The target is a TfoX/Sxy family protein from an unclassified Brevundimonas, possibly a single domain of it.

Target sequence: MIFALLDDGVVWLKGDDALGEAFVAAGSRPFTFPTKDGRTMSMSYWTLPETALDDPEEAVAWARRSLEVAVKKASGKKPRPVT

Starting nanobody, numbered sequentially along the chain: QVQLVESGGGLVQAGGSLRLSCAASGYTDNIVLIGWFRQAPGKEREGVAAMFADVGFGLYADSVKGRFTISRDKGKNTVYLQMDSLKPEDTATYYCAALVTTEDGKLYDQWGQGTQVTVSS

The two are predicted to dock like this:
Amino acid sequence: MIFALLDDGVVWLKGDDALGEAFVAAGSRPFTFPTKDGRTMSMSYWTLPETALDDPEEAVAWARRSLEVAVKKASGKKPRPVT
Amino acid sequence: QVQLVESGGGLVQAGGSLRLSCAASGYTDNIVLIGWFRQAPGKEREGVAAMFADVGFGLYADSVKGRFTISRDKGKNTVYLQMDSLKPEDTATYYCAALVTTEDGKLYDQWGQGTQVTVSS
């Protein structure tokens, strides 16, 4: 299960529409990139809020919410994985 | 079930250094975030440092930034807290804690027993 990415020294956390709004309200930005046709695409990741970099308890709280989203997206239901 | 055991605490003079270890055993691949917390007598427990296990990114409370370093030895399932330039205010019981997932997608907090760090002036 992947919920966090490290890119260029920045931690990015997986989210959904609701959690993404909370991220933005906390000062986070979404991960986006332009396409060749001028559109902007998103990968459902947001930066870890800057305040959390000085507050491990806040970082854990964001991580817990991100993990709950990531687990739901990975399975969509109670998992009995065939791995 | 994940088990965490801290070691490396002790008595040290101000300005000195200690290295704490947190040995993890059991279903350690399910640890997604691991960190250090501390509690001094009469005070609330506070976060000291945390690491996103898969990406190896560490972060720190403002009061210890620049003095403490969290690191990991993936081969030994051990997380370290290097504590330099210790101050009497750093005196506390230090706990290792992990955020753990299960195959069912549930999350658990797992805590170690704690190790005492005492910094004398």

All structures and binding outcomes here were computed, and none was measured.

The first mutant carried Asp104Glu in the binder's CDR3 and was predicted to be harmless. Neither the aspartate nor the longer glutamate kept a steady contact with the target, so the extra reach apparently had nothing to act on. The starting design remained the baseline.

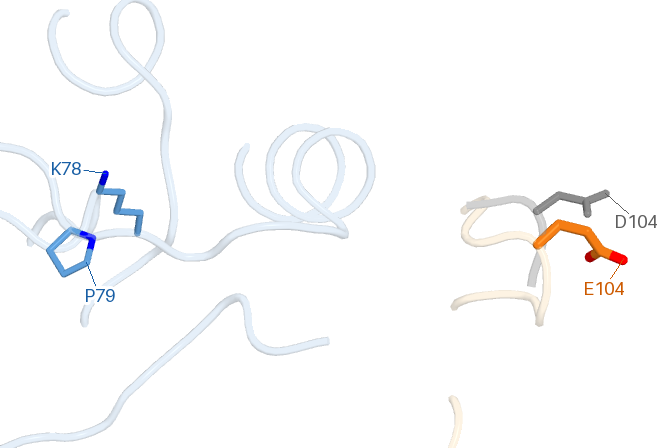
Asp104Glu near target Lys78 and Pro79, with the old side chain in gray, the new one in orange and the target's residues in blue. These views use one predicted model apiece and draw its polar contacts as dashes; only those that persist from model to model count as bonds in the text.

Val55Thr, in CDR2, was a large predicted loss. Valine had rested against the target's Leu5 and Leu6, whereas threonine kept only Leu6, and binder Phe52 also lost touch with target Leu48. Threonine has nearly the shape of valine but replaces a methyl with a hydroxyl, which probably suited this greasy stretch of strand poorly.

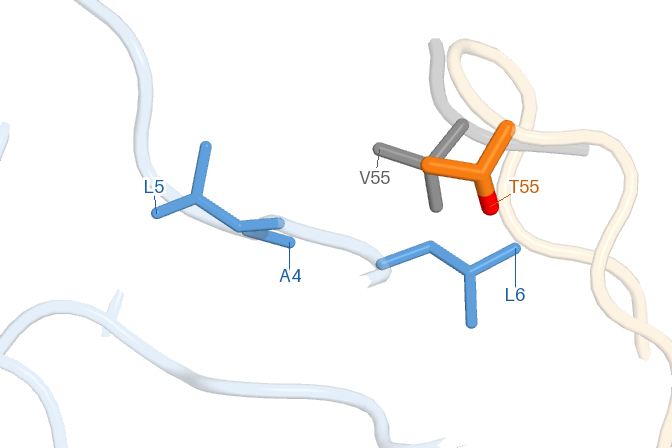
Val55Thr with target Ala4, Leu5 and Leu6.

Thr101Val, in CDR3, came out ahead in the prediction and became the baseline. Both side chains lay against target Met1, so the gain may have come from offering methionine a fully nonpolar partner. Binder Phe52 let go of target Leu48 here too, suggesting that this contact was dispensable.

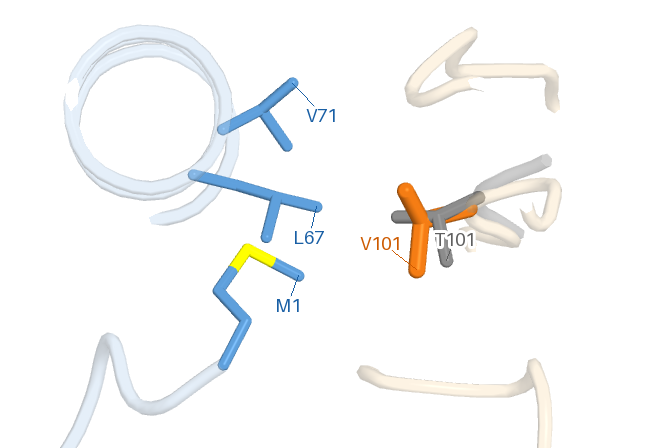
Thr101Val with target Met1, Leu67 and Val71.

The next mutant combined Phe52Leu and Phe57Pro in CDR2 with Asp109Asn in CDR3, and it underperformed badly in silico. It could not be placed reliably on the target. In the baseline, binder Phe52 had covered target Phe3, Val11, Leu13 and Ala63, binder Phe57 had met target Val11 and Leu53, and binder Asp109 had formed a salt bridge with target Arg64. Two aromatic rings and a charge vanished together, so no single edit could be blamed.

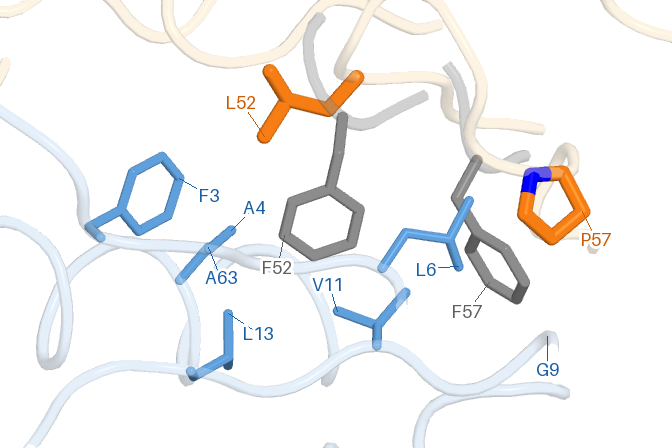
Phe52Leu and Phe57Pro laid onto the earlier design's pose, with target Phe3, Val11, Leu13 and Ala63 among the residues drawn.

Phe57Tyr, Leu59Ala and Val101Arg together were predicted to be very harmful, and again no trustworthy complex emerged. Leu59, in the binder's CDR2, had sat against target Leu53, Pro56 and Ala59, a space that alanine would fill poorly. The other edits brought a hydroxyl and a positive charge to positions with nonpolar partners. Any of these could have contributed.

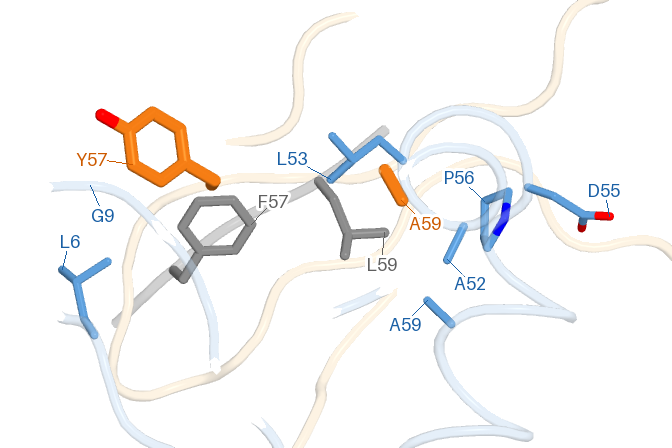
Leu59Ala and Phe57Tyr with nearby target residues, including Leu6, Leu53, Pro56 and Ala59.

Gly105Glu, in CDR3, came out far behind in the prediction. Glycine had only grazed target Val71, while glutamate leaned on it and made a hydrogen bond to target Ser75. These added contacts did not explain the loss. The cost of partly burying a negative charge was one possibility.

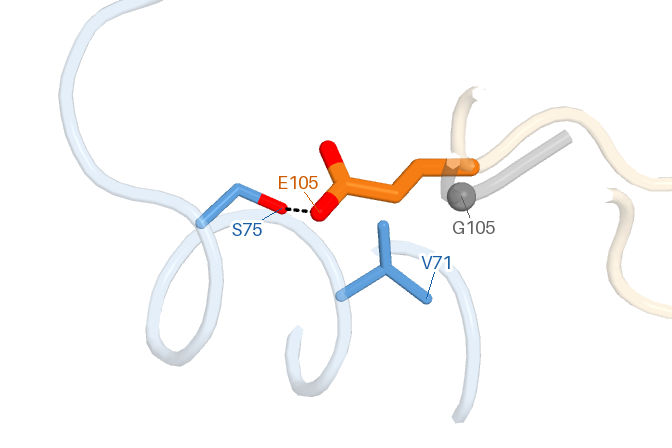
Gly105Glu with target Val71 and Ser75.

Leu99Ile, also in CDR3, was a predicted gain and was carried forward. Isoleucine touched target Arg64 and Leu67, just as leucine had. Elsewhere, binder Phe52 regained target Leu48 and binder Leu107 picked up target Glu68. Branching closer to the backbone may have settled the loop slightly differently against the target's helix.

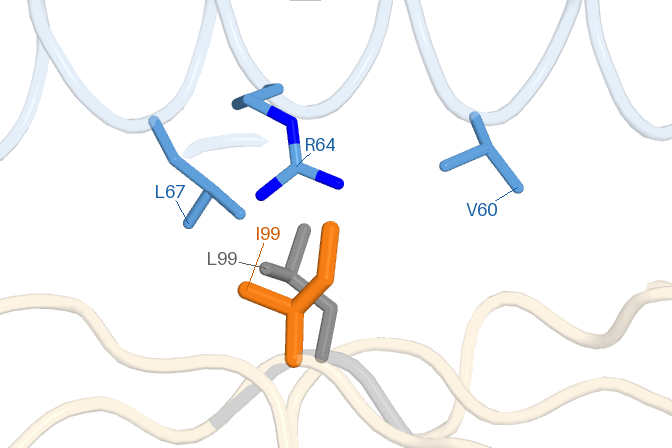
Leu99Ile with target Val60, Arg64 and Leu67.

A mutant with Val32Ala in CDR1, Ala53Ile in CDR2 and Ile99Trp in CDR3 outperformed the baseline in silico and replaced it. Tryptophan kept target Arg64 and traded Leu67 for Val60, while the small alanine at binder position 32 kept target Leu67 and added Phe3. Binder position 53 had no lasting contact before or after. Binder Leu33 lost target Val60 and Ala63, and binder Leu107 lost target Glu68. The broad indole ring may have taken over part of Leu33's role on the helix, but the credit belonged to the edits as a set.

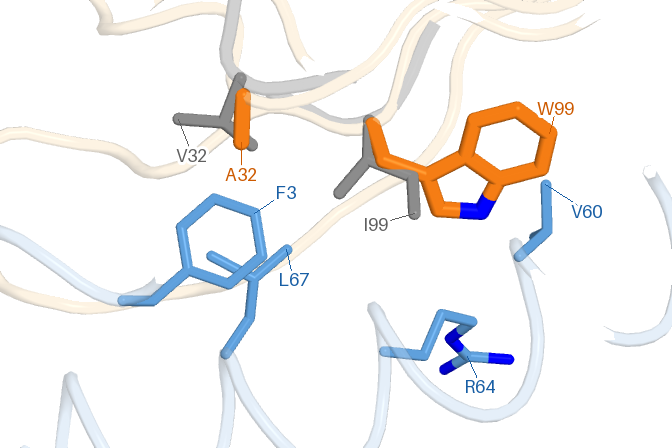
Ile99Trp and Val32Ala with target Phe3, Val60, Arg64 and Leu67.

Leu59Pro was expected to hurt. Proline retained target Leu53, Pro56 and Ala59, but the contacts around it shifted. Binder Phe57 lost target Leu53, and binder Ala61 lost target Pro56. Binder Leu33 and Phe37 gained target Val60 and Glu57, respectively, and binder Tyr60 formed a backbone hydrogen bond with target Leu53. Proline restricts the backbone, and the resulting rearrangement apparently cost more than it returned.

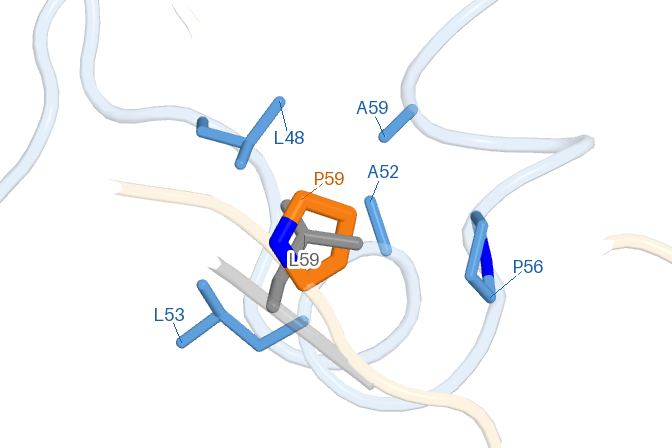
Leu59Pro with target Leu48, Ala52, Leu53, Pro56 and Ala59.

Combining Phe52Trp, Phe57Leu and Gly105Asp gave a large predicted loss, with no dependable binding pose. Binder Phe52 had been nested among target Phe3, Val11, Leu13, Leu48 and Ala63, where tryptophan may have been too bulky. Leucine would offer less surface than binder Phe57 had to target Leu6, Val11 and Leu53, and aspartate put an acid where glutamate had already fared poorly. These effects could not be separated.

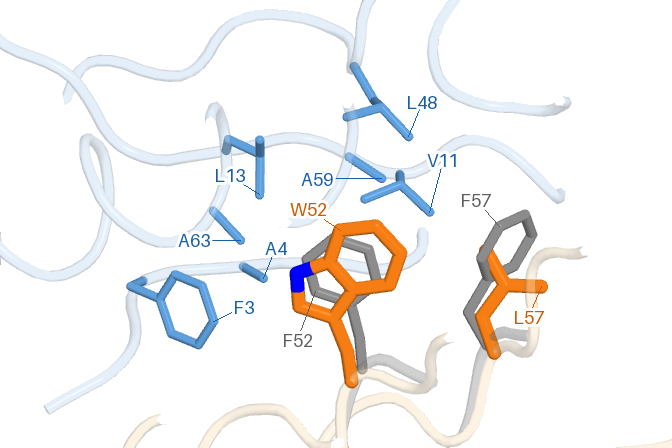
Phe52Trp and Phe57Leu with nearby target residues, including Phe3, Val11, Leu13, Leu48 and Ala63.

Lys106Arg, in CDR3, was neutral in the prediction, and the baseline stood. The edit preserved the positive charge, and neither side chain engaged the target consistently.

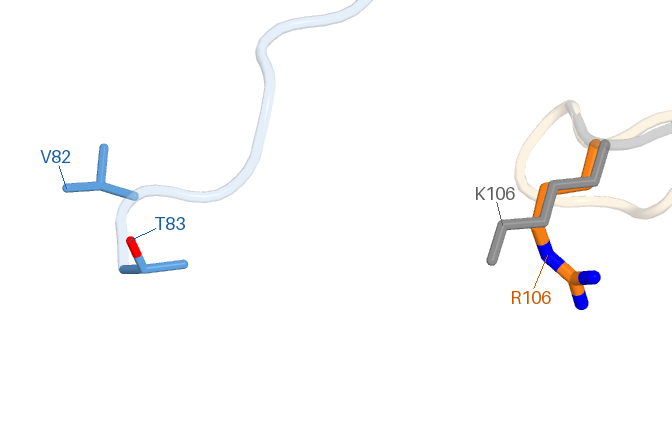
Lys106Arg near target Val82 and Thr83.

Leu59Tyr was predicted to be very harmful. Tyrosine kept target Leu53 and Ala59 but exchanged Pro56 for Leu48. Meanwhile, binder Phe52 lost target Leu48 and binder Phe57 lost target Leu53. New contacts from binder Phe37 to target Glu57 and from binder Val55 to target Ala4 did not compensate. The larger ring probably crowded the neighboring phenylalanines. As with proline, the computed fit was poorer than with leucine.

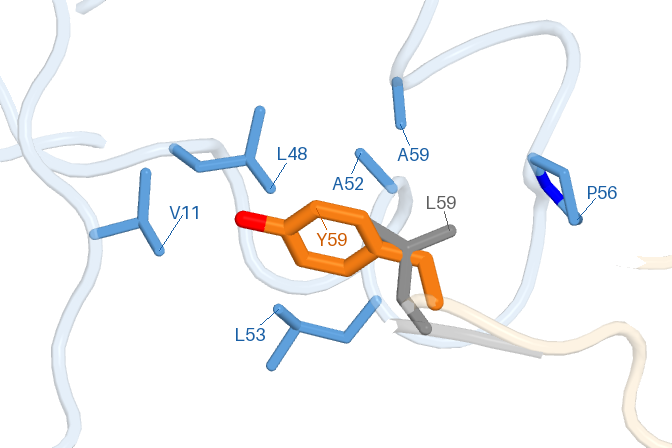
Leu59Tyr with target Val11, Leu48, Ala52, Leu53, Pro56 and Ala59.

Asp104Gly made no real difference in silico and was not kept. Like aspartate and glutamate, glycine stayed clear of the target, so even removing this side chain seemed to matter little.

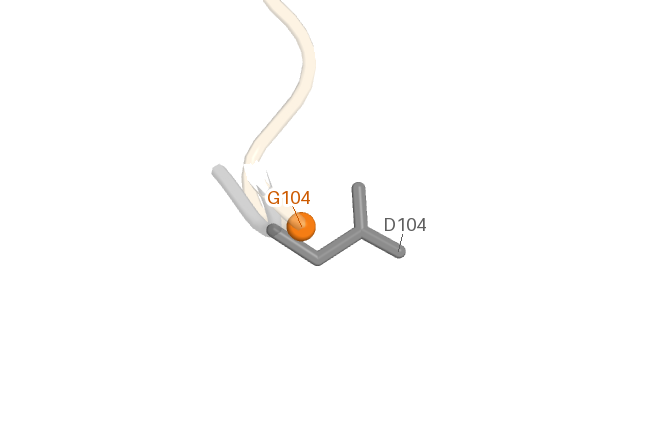
Asp104Gly, with no target residue close enough to be drawn.

The mutant carrying Phe57Met, Gly105Tyr and Lys106Trp came out behind in the prediction. Methionine held target Val11 but gave up Leu6 and Leu53, and binder Phe52 lost target Leu48. In CDR3, the tyrosine reached target Ala74 and Ser75, and the tryptophan reached target Arg80. One reading was that new contacts at the rim could not make up for thinner packing in the center, although the edits were not tried separately.

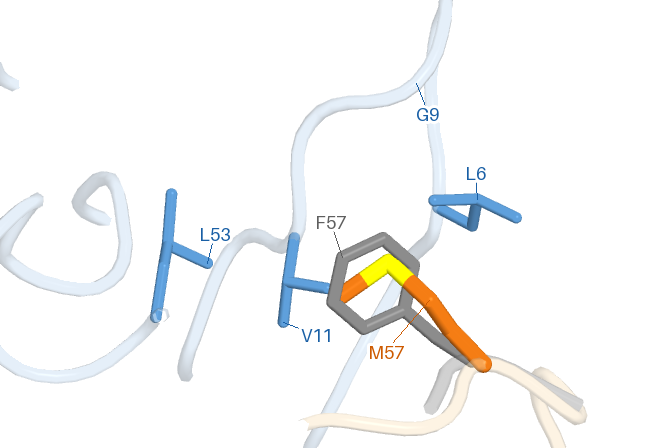
Phe57Met with target Leu6, Gly9, Val11 and Leu53.

Phe57Thr, Lys106Arg and Leu107Trp were together expected to hurt severely. The prediction settled on no convincing complex. Since Lys106Arg alone had been harmless, suspicion fell on the other edits. Threonine was small and polar for the hydrophobic site that binder Phe57 had filled, and tryptophan added considerable bulk where binder Leu107 had met target Leu67.

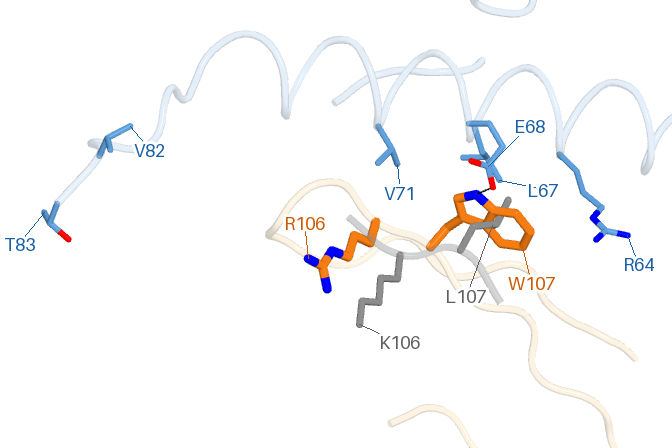
Leu107Trp and Lys106Arg with target Arg64, Leu67, Glu68, Val71, Val82 and Thr83.

Asp104Asn, Gly105Gln and Leu107Ile, all in CDR3, were predicted to be harmless as a group, leaving the baseline unchanged. Asparagine stayed out of contact, and glutamine only brushed target Met1, Val71, Ala74 and Ser75. Isoleucine spread beyond target Leu67 to Arg64, Glu68 and Val71. Binder Phe37 gained target Glu57, but binder Trp99 lost target Arg64. Tolerance of glutamine hinted that charge, more than size, had been the trouble with glutamate at position 105, though the accompanying edits left that uncertain.

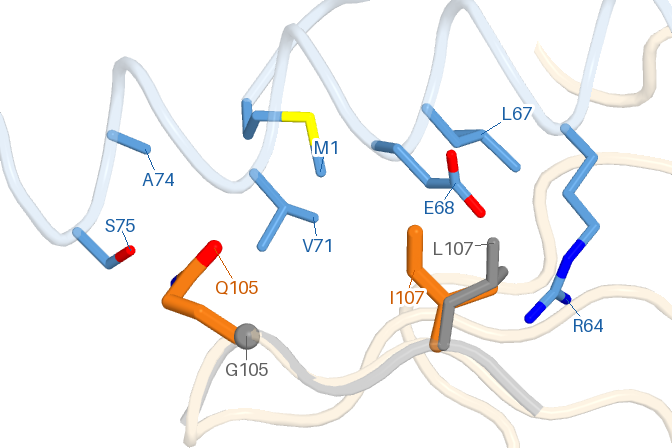
Leu107Ile and Gly105Gln with target Met1, Arg64, Leu67, Glu68, Val71, Ala74 and Ser75.

The best design overall differed from the start by Val32Ala, Ala53Ile, Leu99Trp (reached through isoleucine) and Thr101Val. It came out far ahead of the starting nanobody in the prediction, with a confidently modelled interface.

Final sequence: QVQLVESGGGLVQAGGSLRLSCAASGYTDNIALIGWFRQAPGKEREGVAAMFIDVGFGLYADSVKGRFTISRDKGKNTVYLQMDSLKPEDTATYYCAAWVVTEDGKLYDQWGQGTQVTVSS

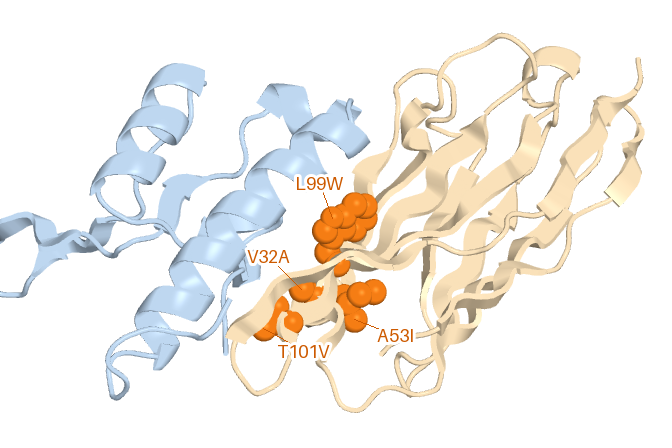
The whole final complex, with the target in pale blue, the binder in pale orange and the side chains that differ from the start as orange spheres.

For this target, the predictions favored a closely fitted hydrophobic CDR2. Binder Phe52 and Phe57 covered the patch around target Phe3, Leu6, Val11 and Leu13, and every mutant that replaced either fell behind, though always with other edits present. Single edits supported a nonpolar valine at binder position 55, against target Leu5 and Leu6, and a medium-sized leucine at binder position 59, against target Leu53, Pro56 and Ala59.

Beside this core, the predictions favored valine at binder position 101, against target Met1 and Val71, and an aliphatic residue at 107, against target Leu67. They also favored tryptophan at binder position 99, over target Val60 and Arg64, in company with Ala32 and Ile53. In the framework, binder Lys65 paired with target Asp54 and the backbone of binder Gly47 hydrogen-bonded to target Glu57, but neither was tested. Binder positions 104 and 106 offered little to gain. The predictions argued against a polar side chain at binder position 55, proline or a large ring at 59, an acid at 105, and trading central packing for contacts at the rim.